# Tuning a nanobody against an actinomycete glutathione S-transferase

The starting design is a 114-residue nanobody set against a glutathione S-transferase from Actinomycetota, or possibly one domain of that protein. Every structure and outcome here is a computer prediction, and none has been measured.

Target sequence: MMQPIFHIATVADWEAAQRSGAYTTSTRGRTLAEEGFIHASRTEQVAPVFERYYRDAGEPLVLLVVDPDRLSAEVRVEPVGADTYPHVYGPIDPAAVVEVHPLDADGRWGQSRDQR

Starting nanobody: QVQLQESGGGLVQAGGSLRLSCAASGSKRSFFLMGWYRQAPGKQREFVAISIGGSTNYAGSVKGRFTISRDNAKNTVYLQMNSLEPEDTAVYYCNVDRWFDEYWGQGTQVTVSA

Modelled complex:
């Protein structure tokens, strides 16, 4: 059983995906088709991803907690620099998203104080 | 392998203009983040401008005078520098990344004389 993976999404994109049945945004400003996969993260990678790519997005954000065992798309854990990141090679089915957390202006959600 | 080729630096009189270019080769996909930093002698490297996701941000000292732009088809980022002042004298560095896979150019010298 694979660990959950995490994806930062705009509220607008997440709501659109719930209506369409497929989430297809890879990262800020880039589609699945353009990138070839959807960028995702381990829980400890969420904060630096928010800081580097989303802090200045200027619109409401949510953290999607994805169960990779529910995805139809292949998940590959691939090297990027000195680290690895999960990449989702296809759309994220909304049914694979098991939790949705609003992010505040500093990129925090409701579990930060007890994370260990 | 990703290689960065910076160009466009040089000597210019105060009030003049320069356009810096940084072409990235060795990658089939465009970068998310493309930007410029600078370092004057005896000072720390400082942020100048960044382009990400269709948005741009500038350091306060250059806002209104410098314009960042990019051509994703050529994997090239530009910095148009207008109304140059002597305090803009520095080595200018190109910085690009694709999801924490970060690259820096070797820098190009910009010298602004009174």
């Amino acid at each position: 059983m694979m660990q959950p993976i995490f994806h930062i999404a705009t509220v607008a994109d997440w709501e659109a995906a719930q209506r369409s049945g497929a989430y297809t945004t890879s990262t800020r400003g880039r589609t699945l088709a353009e990138e070839g996969f959807i960028h995702a993260s381990r829980t400890e990678q969420v904060a630096p991803v928010f800081e580097r790519y989303y802090r200045d997005a200027g619109e409401p954000l949510v953290l999607l907690v994805v169960d990779p065992d529910r995805l139809s798309a292949e998940v590959r854990v691939e090297p990027v620099g000195a680290d690895t990141y999960p990449h989702v090679y296809g759309p994220i089915d909304p049914a694979a998203v098991v939790e949705v957390h609003p992010l505040d202006a500093d990129g925090r959600w409701g579990q930060s104080r007890d994370q260990r | 392998q990703v290689q960065l080729q910076e160009s466009g630096g040089g000597l210019v009189q105060a009030g003049g203009s320069l356009r810096l270019s940084c072409a990235a080769s060795g990658s089939k996909r465009s970068f998310f983040l493309m930007g410029w930093y600078r370092q004057a002698p005896g000072k720390q490297r400082e942020f100048v401008a960044i382009s990400i996701g269709g948005s741009t941000n500038y350091a306060g000292s250059v806002k209104g005078r410098f314009t960042i732009s990019r051509d994703n088809a050529k994997n090239t980022v530009y910095l148009q520098m207008n109304s140059l002042e002597p305090e803009d004298t520095a080595v200018y560095y190109c910085n690009v990344d694709r999801w924490f896979d970060e690259y820096w150019g070797q820098g190009t010298q910009v010298t602004v004389s009174a």

Residues are numbered sequentially along each chain, without an antibody numbering scheme. Mutations are always in the binder.

All three CDRs reach the target. In CDR3, W99 and F100 lie against a surface formed by the target's helical P48, V49, R52 and Y53, together with T27, H39 and Y85. The binder's D97 and E102 form salt bridges with target R52, and D97 also hydrogen bonds to target Y53.

In CDR1, R29 pairs with target E35, S30 and F32 meet the target's T27 to R30 loop, and L33 rests on target R52. In CDR2, I52 leans on target Y53, while S55 and N57 hydrogen bond to target R28 and D56, respectively.

## 1. S55->N

The binder's S55, in CDR2, hydrogen bonds to target R28. With asparagine in its place, binding would probably be about the same.

N55 only grazes target R28 and A57. Losing the hydrogen bond at no apparent cost suggests that it contributes little. The starting design stays in place.

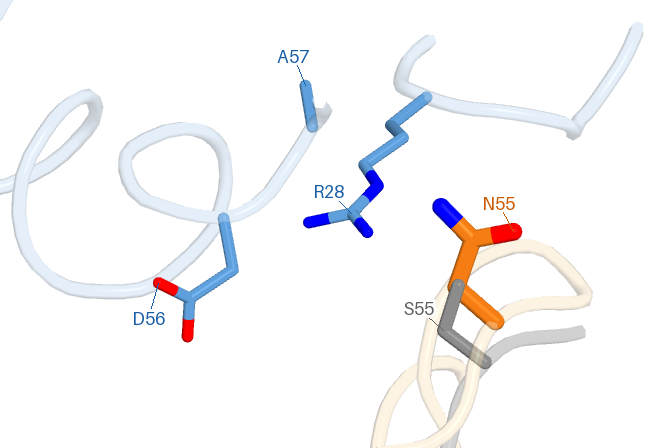
S55->N beside target R28, D56 and A57, with the old side chain in gray, the new one in orange and target residues in blue. Each close-up shows one of several predicted models, with close polar atoms joined by dashes; the text counts only contacts that most of the models share.

## 2. I52->Q

The binder's I52, also in CDR2, rests against target Y53. As long as glutamine replaces it, the binder is predicted to outbind the starting design.

Q52 keeps that contact, lies along target R28, and hydrogen bonds to both R28 and the backbone of target Y53. Its amide probably supplies polar partners that isoleucine cannot. Elsewhere, the binder's R98 gains a salt bridge with target E35, though it also comes near the like-charged target R30. This becomes the best design so far.

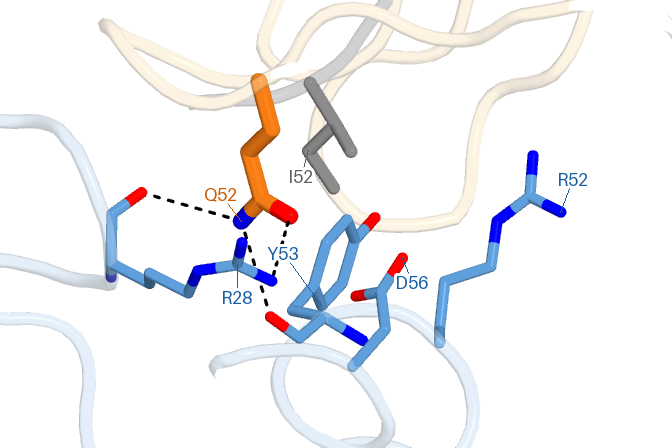
I52->Q with target R28, R52, Y53 and D56.

## 3. F100->E

In CDR3, F100 lies against target P48, V49, R52, Y53 and Y85, and its backbone hydrogen bonds to Y53. In silico, glutamate here should sharply lower affinity for the target.

The variant has no reliable docked position, so its contacts cannot be read. The likely problem is that a charge replaces a ring on a largely nonpolar surface, even with target R52 nearby. F100 is kept.

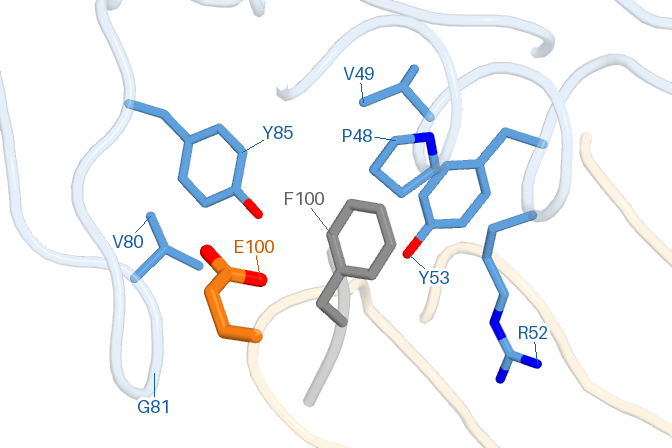
F100->E, laid onto the earlier design's pose, with target P48, V49, R52, Y53 and Y85.

## 4. Q52->E and D101->N

The binder's Q52 hydrogen bonds to target R28 and the target Y53 backbone, while D101 in CDR3 just brushes target V80 and G81. The predicted effect of mutating both is strongly unfavorable.

No dependable pose emerges. Glutamate might seem a good partner for arginine, but it cannot donate hydrogen bonds as glutamine does. That may matter, although D101->N could also be responsible. Neither mutation is carried forward.

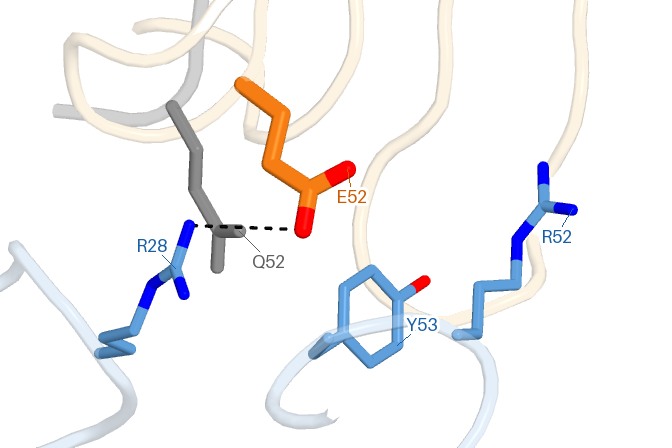
Q52->E with target R28, R52 and Y53.

## 5. F32->P

In the best design so far, F32 of CDR1 spreads across target T27, R30, E35, H39 and Y53. Proline is an instructive replacement, because it is predicted to impair binding severely.

P32 touches only target R30, and the binder's R98 no longer sits near that arginine. Proline probably fails to reach target T27 and Y53, and its constrained backbone may distort CDR1. The mutation is dropped.

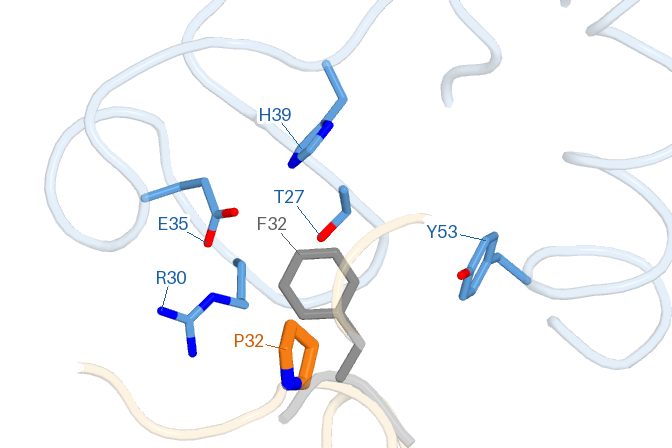
F32->P with target T27, R30, E35, H39 and Y53.

## 6. L33->D and F100->Y

The binder's L33 now rests on target R52 and Y53, and F100 covers the neighboring patch around target P48 and V49. For modelled binding, this pair of mutations is highly detrimental.

The complex cannot be placed with confidence. Both changes add polar groups where nonpolar side chains met the target, which may be costly, but this step cannot divide the blame. Both are discarded.

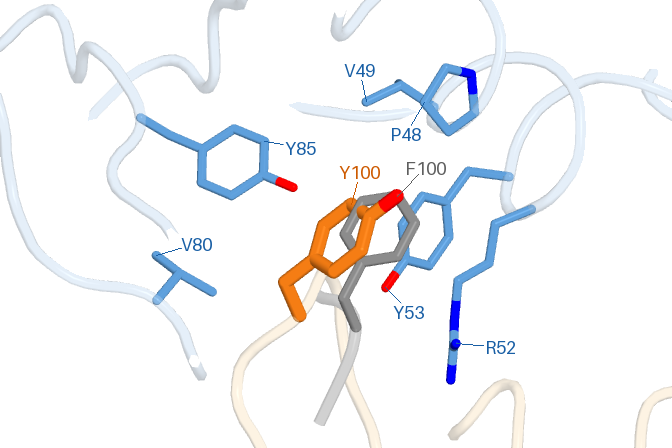
F100->Y with target P48, V49, R52, Y53, V80 and Y85.

## 7. S55->A and E102->I

The binder's S55 hydrogen bonds to target R28, and E102 in CDR3 forms a salt bridge with target R52. If both were replaced, binding would probably be compromised.

A55 hardly reaches target R28, and I102 lies against target R52 without balancing its charge. The binder's R98 also loses its contacts with target E35 and R30. Since step 1 gave up the S55 hydrogen bond harmlessly, the lost E102 salt bridge is the likelier cause. The step 2 design remains the best so far.

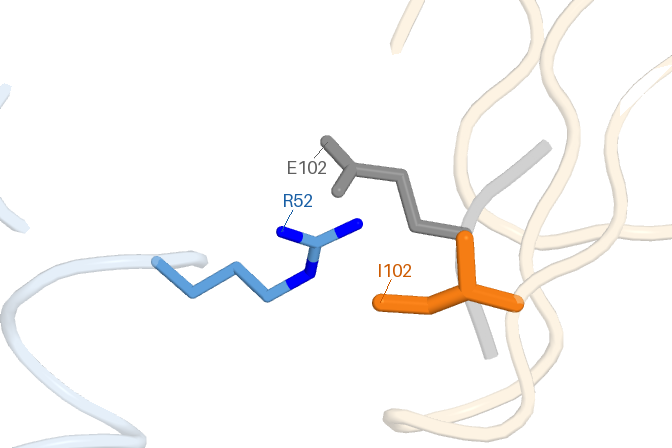
E102->I with target R52.

## 8. F32->N and D101->A

The binder's F32 covers the target from T27 and R30 across to Y53, whereas D101 has only glancing contact with target V80 and G81. With these mutations included, the binder is expected to fall far short of the best design so far.

There is no trustworthy pose to inspect. Asparagine may be too polar for position 32, but D101 could matter too, perhaps by shaping CDR3. The pair is not kept.

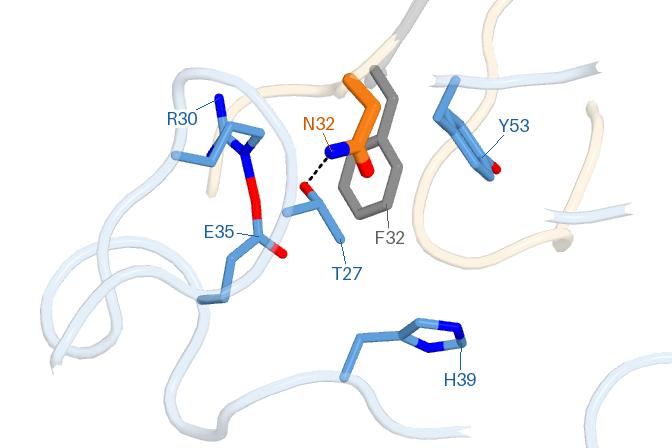
F32->N with target T27, R30, E35, H39 and Y53.

## 9. R29->F and F32->S

The binder's R29 forms a salt bridge with target E35 and hydrogen bonds to its backbone, while F32 supplies CDR1's broad ring contact. In silico, changing both should greatly reduce affinity.

Again, no convincing pose is found. Phenylalanine cannot pair with an acid and serine offers little nonpolar surface, so either loss could explain the result. Neither mutation is retained.

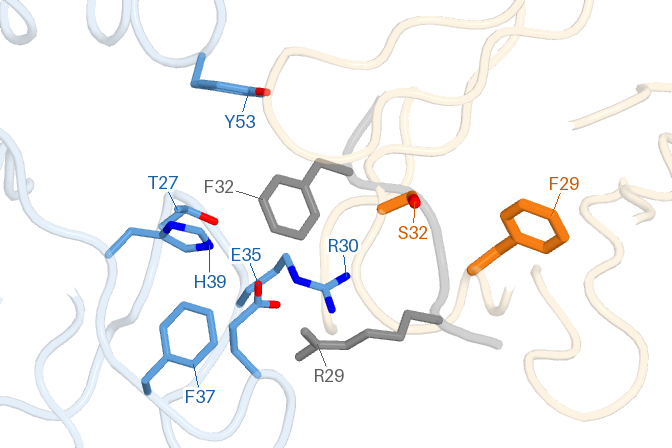
R29->F and F32->S with target T27, R30, E35, F37, H39 and Y53.

## 10. S30->A and F32->L

The binder's S30 hydrogen bonds to target R30, and F32 contacts that arginine along with target T27, E35, H39 and Y53. The computed effect of these two mutations on binding is favorable.

A30 hydrogen bonds to target R30 through its own backbone, and L32 touches just target T27 and Y53. The binder's R98 loses both its salt bridge with target E35 and its closeness to target R30. Leucine may keep the useful nonpolar contact while letting CDR1 settle better, though this step alone cannot credit either mutation. Both join Q52 in the new best design so far.

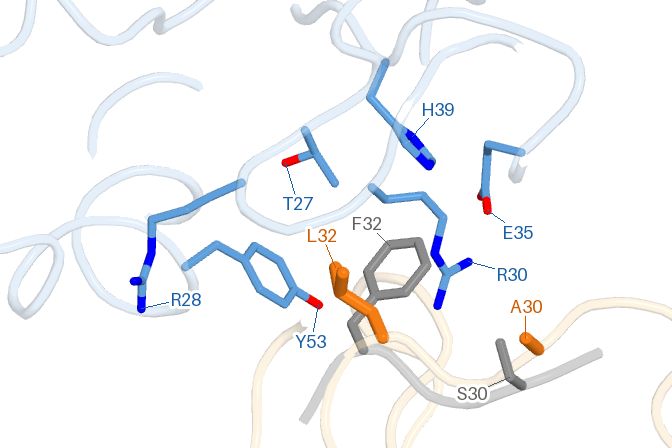
S30->A and F32->L with target T27, R28, R30, E35, H39 and Y53.

## 11. L33->Q

In this design, the binder's L33 lies against target Y53. Glutamine here deserves a look, since it is predicted to weaken binding.

Q33 still touches target Y53 and adds a hydrogen bond to the target R52 backbone. However, the binder's Q52 loses its bond to the target Y53 backbone, and the W99 backbone loses its bond to that tyrosine. The new polar contact appears to disturb more valuable ones. L33 stays.

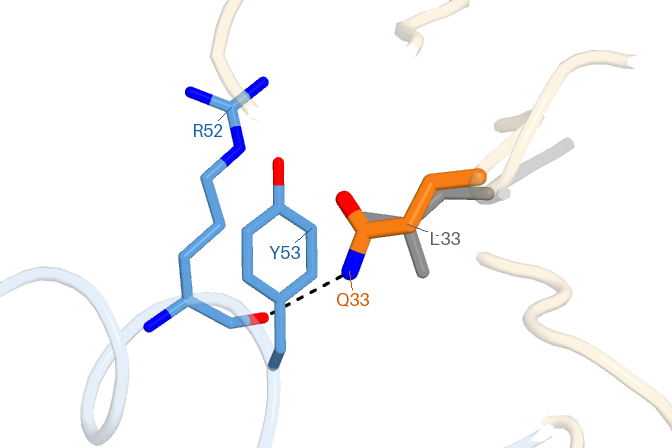
L33->Q with target R52 and Y53.

## 12. Q52->M and G53->Y

The binder's Q52 now hydrogen bonds to target R28 and to the backbones of target R28 and Y53. Its neighbor G53 only skims target G29. For predicted binding, replacing both is very damaging.

M52 still lies against target R28 and Y53 but makes no hydrogen bonds. The binder's new tyrosine presses on target G29 and R30, and A30 loses its backbone bond to target R30. Missing polar contacts, crowding of the target loop, or both may be responsible. The pair is dropped.

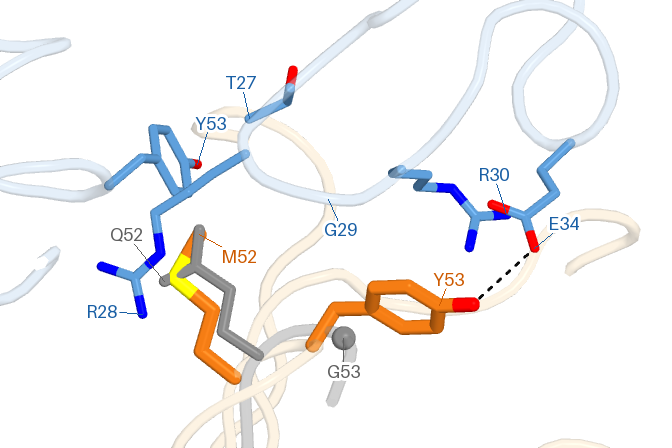
Q52->M and G53->Y with target T27, R28, G29, R30 and Y53.

## 13. A30->S and Q52->I

These mutations restore two starting residues. The binder's A30 bonds to target R30 through its backbone, and Q52 links target R28 and Y53. If both were reverted, binding would probably suffer.

S30 keeps the backbone bond and adds a side-chain bond to target R30. I52 touches target R28 and Y53 without hydrogen bonding to either. Given step 2, losing glutamine is the likelier cause, and the effect of position 30 remains unresolved. A30 and Q52 are retained.

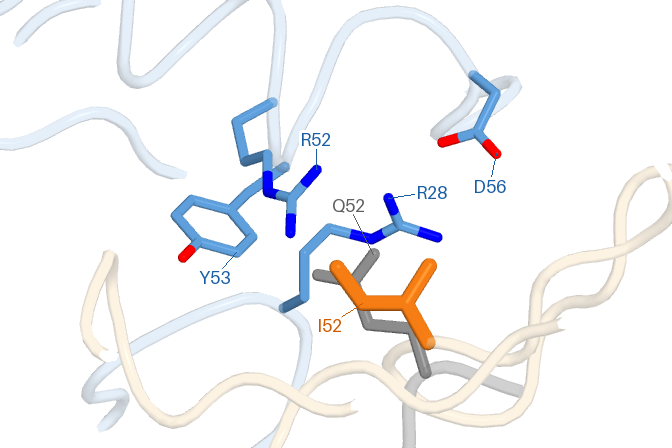
Q52->I with target R28, R52, Y53 and D56.

## 14. L32->F

The binder's L32 contacts target T27 and Y53. With phenylalanine back in its place, the binder is predicted to underperform the best design so far.

F32 regains contact with target R30, E35 and H39, but the binder's A30 loses its backbone bond to target R30. This single change shows that leucine is favored alongside A30, perhaps because the larger ring holds CDR1 away from the target loop. Touching more of the target need not mean a better fit. L32 stays.

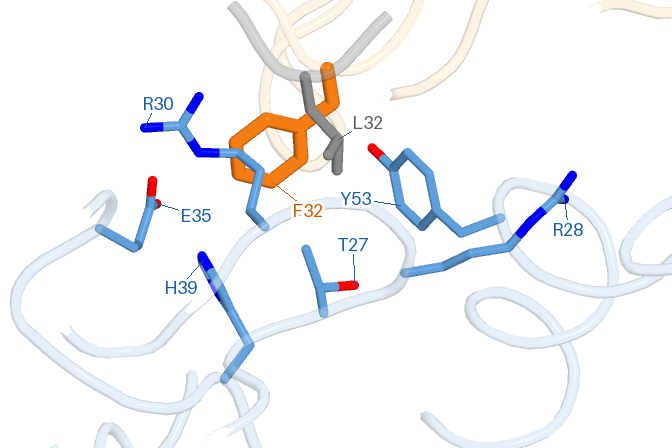
L32->F with target T27, R28, R30, E35, H39 and Y53.

## 15. E102->R

The binder's E102 forms a salt bridge with target R52. In silico, reversing its charge should lower affinity.

R102 lies against target R52, bringing like charges together. A hydrogen bond appears between the binder's N57 and target D56 but does not compensate. Together with step 7, this suggests that position 102 needs to complement the arginine's charge. E102 is kept.

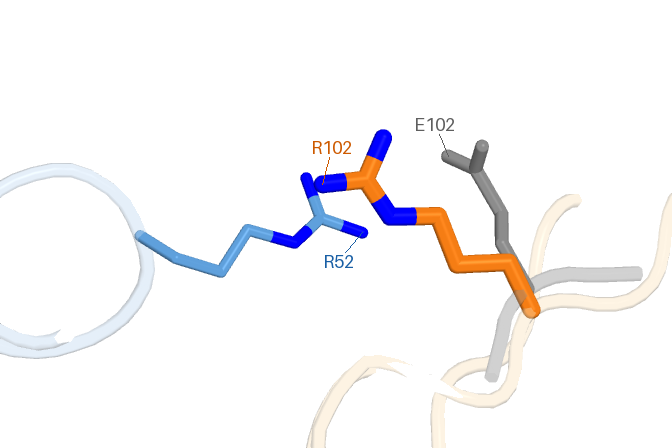
E102->R with target R52.

## 16. F100->Y

The binder's F100 sits on target P48, V49, R52, Y53 and Y85. Taken alone, the change to tyrosine has an unfavorable predicted effect on binding.

Y100 keeps most of those contacts but loses target P48, and the binder's W99 loses its backbone bond to target Y53. The hydroxyl probably shifts the ring and its neighbor. The milder drop than in step 6 hints that L33->D contributed there, although the backgrounds differ. F100 stays.

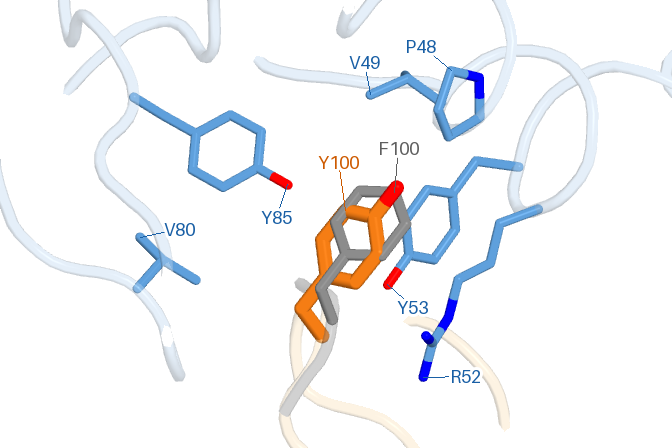
F100->Y with target P48, V49, R52, Y53, V80 and Y85.

## The resulting design

The best design overall comes from step 10 and carries S30->A, F32->L and I52->Q. It is predicted to bind far better than the start, with moderate confidence in the modelled interface.

Final sequence: QVQLQESGGGLVQAGGSLRLSCAASGSKRAFLLMGWYRQAPGKQREFVAISQGGSTNYAGSVKGRFTISRDNAKNTVYLQMNSLEPEDTAVYYCNVDRWFDEYWGQGTQVTVSA

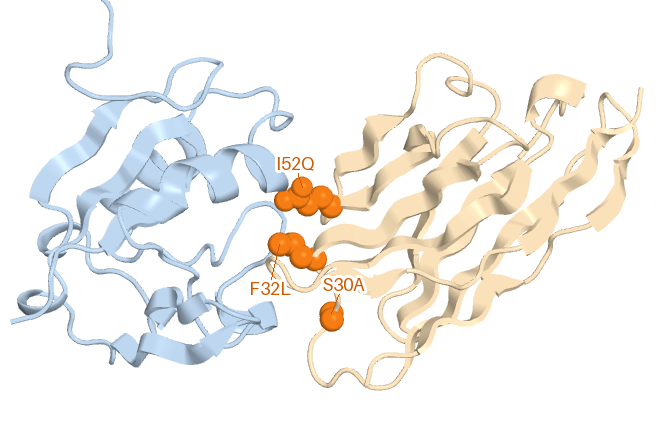
The whole final complex, with the target in pale blue, the binder in pale orange and side chains that differ from the start as orange spheres.

## What this target wants

The predictions favor a binder built around target Y53, which the binder's L32, L33, Q52, D97, W99 and F100 all contact. The patch around target P48, V49 and Y85 prefers phenylalanine at binder position 100 to either tyrosine or glutamate. Target R52 appears to want acidic partners, supplied by the binder's E102 and D97. D97 and W99 are never varied, so their importance is inferred from contacts alone.

Along the target's T27 to R30 loop, the predictions favor glutamine at binder position 52 for its hydrogen bonds, and leucine at 32 for a compact nonpolar fit that lets the backbones of binder residues 30 and 31 bond to target R30. Leucine also suits position 33, while position 55 tolerates asparagine.

The predictions argue against proline at binder position 32, glutamine at 33, added polarity at 100 and positive charge at 102. Small polar residues at 32, acids at 33 or 52, bulk at 53, and replacements of R29 or D101 also warrant caution, though each fares poorly only in combination with another mutation and is never tried alone.